# Editing a minibinder against a LysM domain

An aspartate in a target loop, held by two salt bridges in the starting model, was the most distinctive residue of this site. The target was a LysM domain-containing protein from the Closterium peracerosum-strigosum-littorale complex, and the design was a 77-residue minibinder.

Target sequence: MWPFGNPEKPQALPLRHEGGRSYYDVQLGDNLTKIAGQLGSTVEILMQANALRSDLLRPGQSLWVPRTYTIAKGDTLYAIAREHDTTVDAIMQINNIQDANLIHTGDIILLP

Starting binder: DPDDDLPWVIARFYDANGRKLDSMVAPPEPTTDPIREAFAMHPDTVRVVLIDEDGNELTGGRRIERMRRAIARLLAQ

Predicted complex (target, then binder):
Amino acid sequence: MWPFGNPEKPQALPLRHEGGRSYYDVQLGDNLTKIAGQLGSTVEILMQANALRSDLLRPGQSLWVPRTYTIAKGDTLYAIAREHDTTVDAIMQINNIQDANLIHTGDIILLP
Amino acid sequence: DPDDDLPWVIARFYDANGRKLDSMVAPPEPTTDPIREAFAMHPDTVRVVLIDEDGNELTGGRRIERMRRAIARLLAQ
């Protein structure tokens, strides 16, 4: 698919940065699978972050592109929240986490 | 025909078992080949349906029929 003469960097999607968050404006030719792949994310992450109930998108629809964090051994939500200038409650809410102590090494979480 | 007035449509891709593979936002006339790119992402595709944003299948219009013919050519490859 990609031409042989340009191996250095993949093309980044044009993101709008507002209020500490990054957004992608859906364009003609998009599907959620392609968008997720180009962002290094997943369809599930984008649907969760944007409360999407289906994969149907509209041109001009803004998708929040969340930062993610992979839980490492010894992490706590408390320390992660402090390091990323957010709160445990905000992390728990956006990730549907019921118990702050039930995080596992390798889990991927959204950062508000 | 009102289907020809849509500024975009959705192409929904299905495999041989009727399983939905993906949905993409497409212009009614191809000014690029995003449909061709989506076929490359989903080589299992045996059927593509054009729908509006509410999920209703689009059945009429010259522009929609041109899209159907282009899709049929891609499926024949």

That aspartate, target D55, paired with binder R12 and K20. Nearby, the binder's second strand formed backbone hydrogen bonds with target G29 and D30, while its first helix reached target T33 and K34.

All structures and effects on binding were computed, not measured. Each trial edited the parent, meaning the best design up to that point.

## Trial 1: V25L

The thing to know about V25L is that it left the predicted interaction about the same. On the binder's second strand, valine packed against target L28, L57 and P59. Leucine kept those contacts and the backbone hydrogen bonds and reached target R58, while binder M24 lost contact with target G29. The edit was not kept.

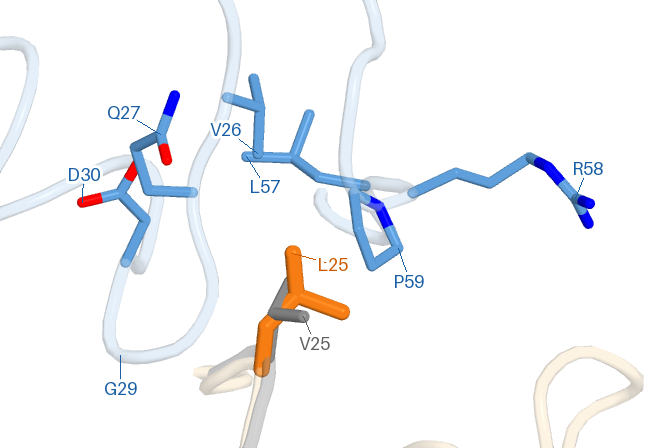
V25L near target G29, D30 and L57 to P59, with the old side chain gray, the new one orange and target residues blue. In every panel, a dashed line is a polar contact in that particular model; the text follows the consensus of the predictions, so the two can differ.

## Trial 2: I10Y/S23P

By prediction, I10Y/S23P probably left the binder holding the target less tightly. In the parent, first-strand I10 lay against target L56, and loop residue S23 hydrogen-bonded to target D55. Proline cannot donate such bonds, but the variant had no reliable pose to show what happened. The parent stayed.

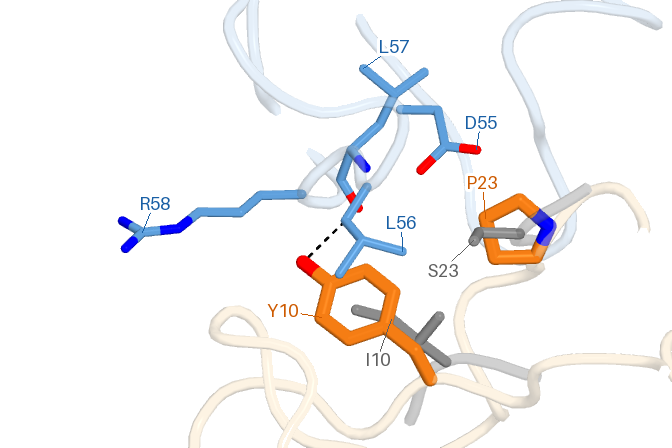
I10Y and S23P beside target D55, L56, L57 and R58.

## Trial 3: V25Y/P34D

When evaluated, V25Y/P34D was predicted to bind more weakly than the parent and was dropped. Tyrosine may have crowded the space among target L28, L57 and P59, while aspartate put a charge where first-helix P34 had met target G29. The complex could not be modelled confidently, so both explanations remained guesses.

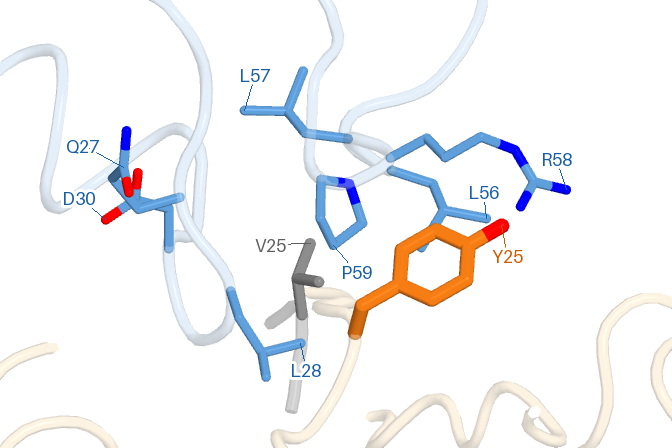
V25Y among target L28, D30, L57, R58 and P59.

## Trial 4: E37D/E53R

The binder with E37D/E53R was a weaker predicted hit than the parent. First-helix E37 had formed a salt bridge with target K34, and loop residue E53 another with target R58. Shortening one acid and reversing the other's charge plausibly disrupted these pairs, although the new arrangement was uncertain. Neither edit was retained.

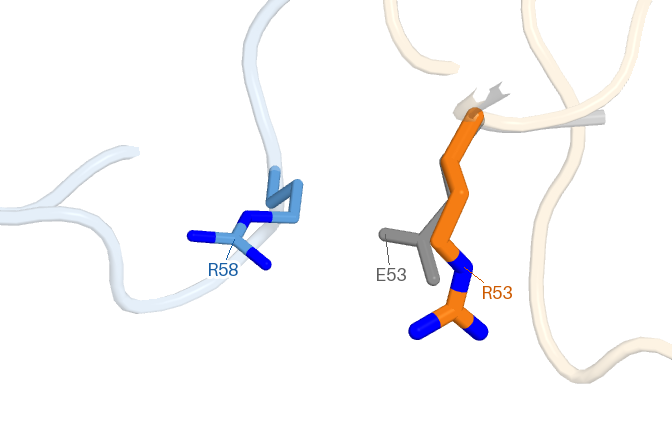
E53R beside target R58.

## Trial 5: P27A/A38E

P27A/A38E against the parent, in predicted binding: advantage to the parent, which stayed. Binder loop residue P27 had rested on target L28, and first-helix A38 only grazed target N31. No dependable pose emerged. Losing the proline's packing or forcing a long acid into the interface could each have hurt.

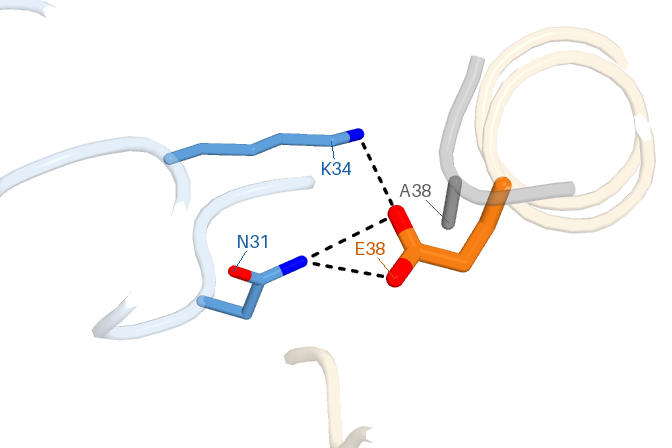
A38E near target N31 and K34.

## Trial 6: S23F/A26V

The main point about S23F/A26V is that it weakened the modelled interaction. Phenylalanine removed the binder hydroxyl that bonded to target D55, and valine enlarged a second-strand residue that had only brushed target L28. With the variant's placement unresolved, the cause was unclear, and both edits were discarded.

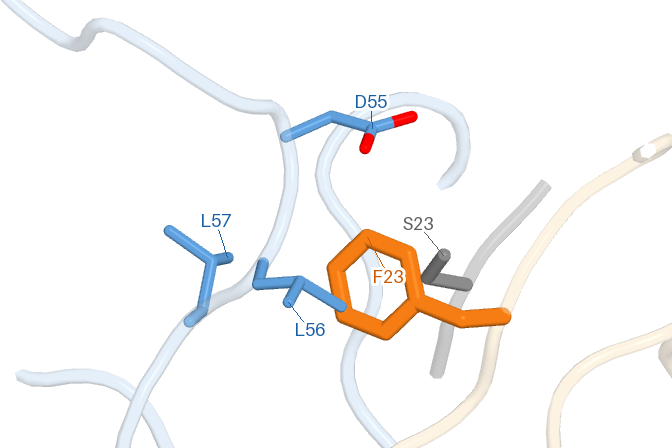
S23F beside target D55, L56 and L57.

## Trial 7: D22F/M24F

D22F/M24F probably loosened binding, according to the prediction. Binder loop residue D22 had touched target N31 and hydrogen-bonded to target T33, while second-strand M24 lay over target G29 and N31. Two rings may have been too bulky for this polar surface, but no trustworthy pose confirmed it. The parent was kept.

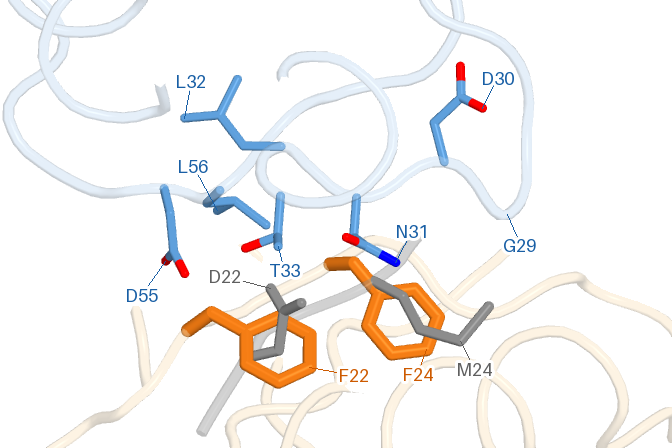
D22F and M24F with target G29 to T33, D55 and L56.

## Trial 8: V25H/M41H

On evaluation, V25H/M41H was expected to bind more weakly than the parent and was set aside. Polar rings replaced binder V25, in the target's nonpolar patch, and first-helix M41, which had lain against target T33 and K34. Lost hydrophobic packing was a plausible cause, though the new contacts could not be established.

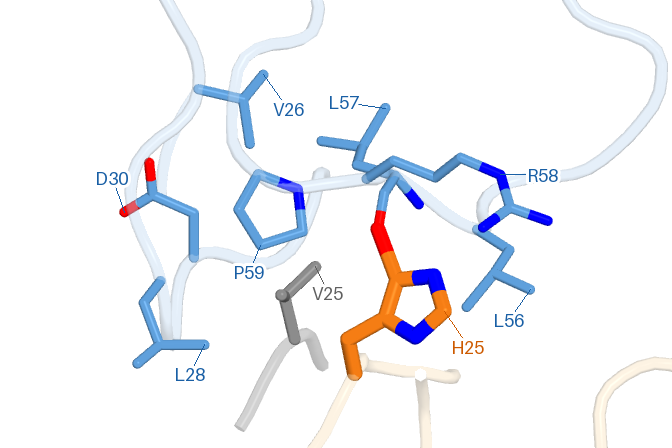
V25H among target L28, D30, L57, R58 and P59.

## Trial 9: I10Y

The binder with I10Y alone was a weaker computed hit than the parent and was not kept. Replacing the isoleucine against target L56 left no convincing pose, suggesting that this parent accommodated the larger ring poorly. Tyrosine could therefore have accounted for the loss in trial 2 without any harm from S23P.

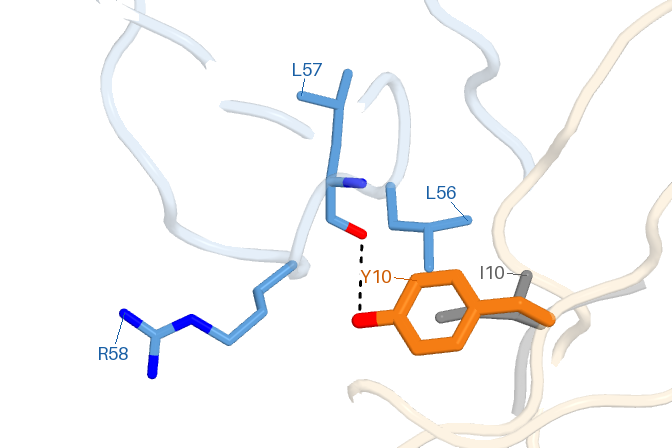
I10Y beside target L56, L57 and R58.

## Trial 10: D22T/P34L

D22T/P34L against the parent, in modelled binding: advantage to the variant. Binder D22 had sat close to the like charge of target D55. Neutral threonine still packed against target N31 and hydrogen-bonded to it instead of target T33. Binder L34 covered target G29 as proline had, while binder K20 and H42 gained packing on target D55 and T33, respectively.

Relief of charge repulsion was a reasonable explanation, but neither edit was tested alone. Both were carried forward.

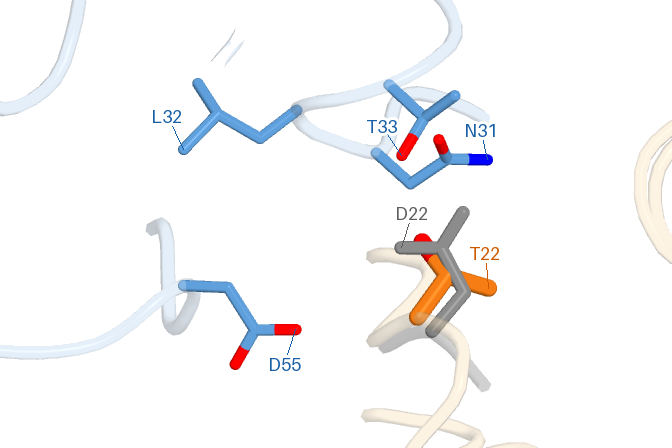
D22T with target N31, L32, T33 and D55.

## Trial 11: S23P/V25L

The thing to know about S23P/V25L is that it strengthened the predicted interaction. Proline traded serine's hydrogen bonds to target D55 for packing against it, and leucine added target R58 to valine's contacts. Binder W8 reached target L28, and binder T22 gained a hydrogen bond to target T33 while losing its packing on target N31. Binder K20 lost both its salt bridge and its packing with target D55.

V25L had been neutral earlier, so proline may have helped by stiffening the loop, although the different parent prevented firm attribution. This variant became the parent.

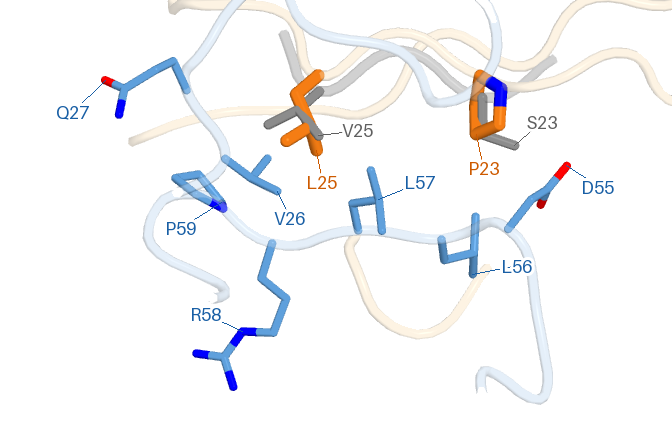
S23P and V25L along target D55 to P59.

## Trial 12: L21F

L21F probably left the binder attached about as tightly, in the prediction. This loop position only skimmed target D55 with either side chain, so the ring apparently had little to engage. Binder T22 picked up contacts with target V43 and the backbone of target T33, to no evident benefit. The parent stayed.

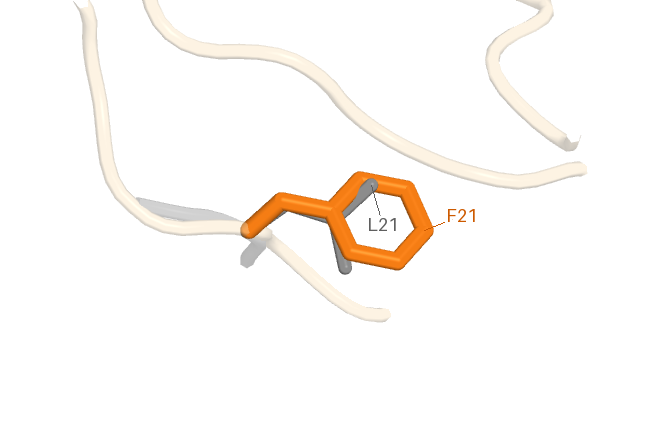
L21F, with no target residue close enough to be drawn.

## Trial 13: I10Y

Evaluated on the current parent, I10Y was predicted to bind more strongly, and it was carried forward. Isoleucine had contacted only target L56, whereas tyrosine also packed against target L57 and hydrogen-bonded to its backbone. Binder P23 gained contact with target L56, and binder L25 gave up target L57.

The same edit had lost in trial 9. The intervening edits presumably positioned the binder so that the ring and its hydroxyl could be used, though which of them mattered was not isolated.

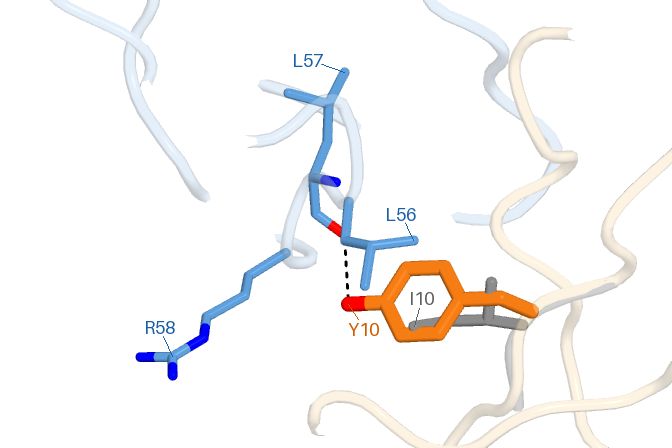
I10Y beside target L56, L57 and R58.

## Trial 14: P23R/E37S

The binder with P23R/E37S was a far weaker predicted hit than the parent and was rejected. Arginine kept proline's packing and formed a salt bridge and backbone hydrogen bond with target D55, but lost the backbone bond to target N31. Serine made no steady contact where glutamate had packed and paired with target K34.

Elsewhere, binder W8, Y10 and T22 lost contacts while binder M41 and E53 gained some. The new charge pair apparently could not offset the losses, which either edit might have driven.

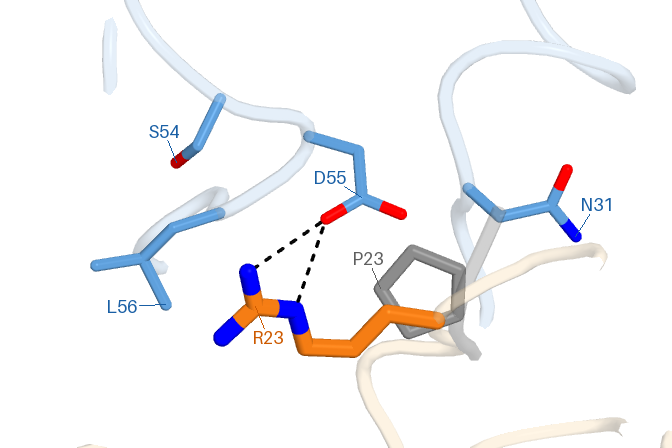
P23R with target N31, S54, D55 and L56.

## Trial 15: M24H/L25V

M24H/L25V against the parent, in computed binding: a large advantage to the parent, which stayed. Binder M24 had only lightly touched target G29 to N31, while binder L25 lay against target L28, R58 and P59. The variant could not be placed reliably. Valine had served in earlier parents, making histidine a suspect, but leucine might have become important since then.

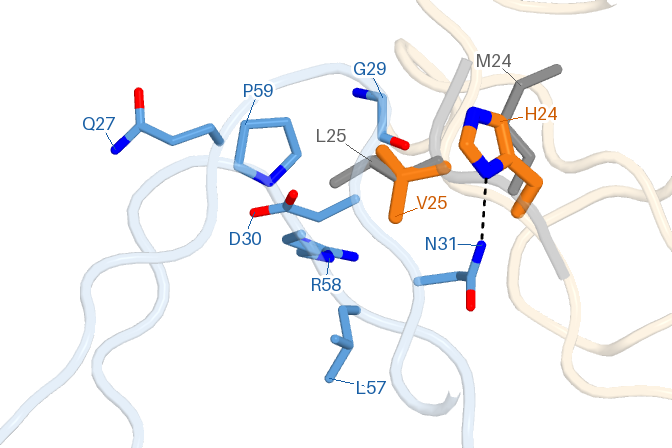
M24H and L25V near target G29 to N31 and L57 to P59.

## Trial 16: M24W/L25K

The main point about M24W/L25K is that it greatly weakened the predicted interaction. Tryptophan added bulk beside the backbone pairing with target G29 and D30, and lysine brought a positive charge to a largely nonpolar patch beside target R58. Either could have dislodged the strand, though no credible pose showed how. Neither was kept.

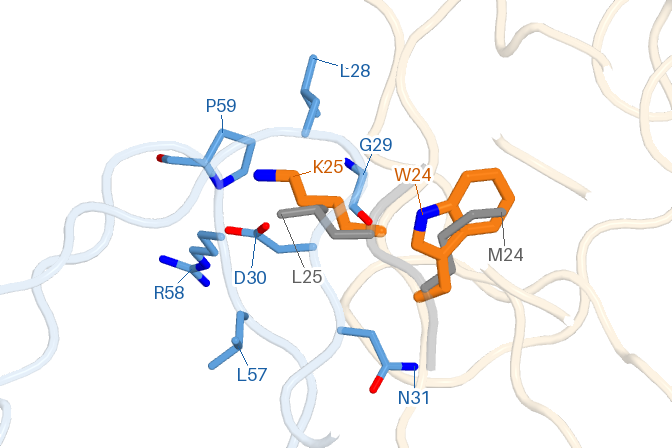
M24W and L25K laid onto the parent's pose, near target L28 to N31 and L57 to P59.

## The resulting design: I10Y/D22T/S23P/V25L/P34L

The best design came from trial 13. Its interface was confidently modelled, and its predicted binding was far better than that of the starting binder.

Final binder: DPDDDLPWVYARFYDANGRKLTPMLAPPEPTTDLIREAFAMHPDTVRVVLIDEDGNELTGGRRIERMRRAIARLLAQ

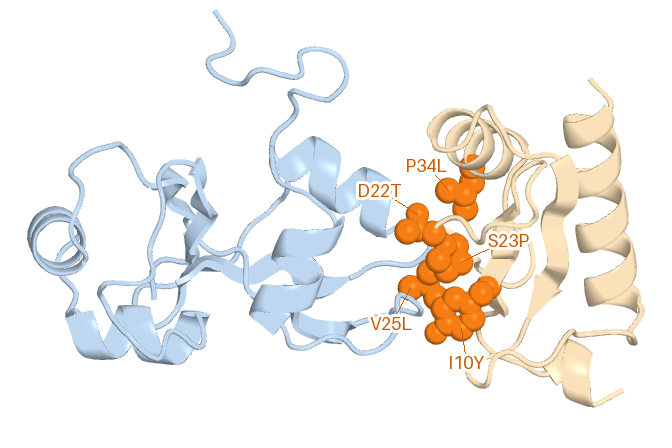
The whole final complex, with the target pale blue, the binder pale orange and side chains that differ from the start as orange spheres.

## What this target wants from a binder

The predictions favored a binder strand paired with the backbone of target G29 and D30, with an aliphatic side chain at binder position 25. Leucine there and binder W8 shared target L28, R58 and P59, while binder P27 and L34 covered target L28 and G29, respectively.

Near target N31, T33 and D55, they favored a small, neutral hydrogen-bonding residue at binder position 22 and proline at 23, although each arrived with a partner edit. Tyrosine at binder position 10 reached the backbone of target L57, but helped only after those changes. Three salt bridges persisted: binder R12 to target D55, binder E37 to target K34, and binder E53 to target R58.

The predictions disfavored variants with rings at binder position 24, rings or a charge at 25, or replacements for binder E37 and E53. All came from paired edits, so they are combinations to avoid rather than verdicts on single residues.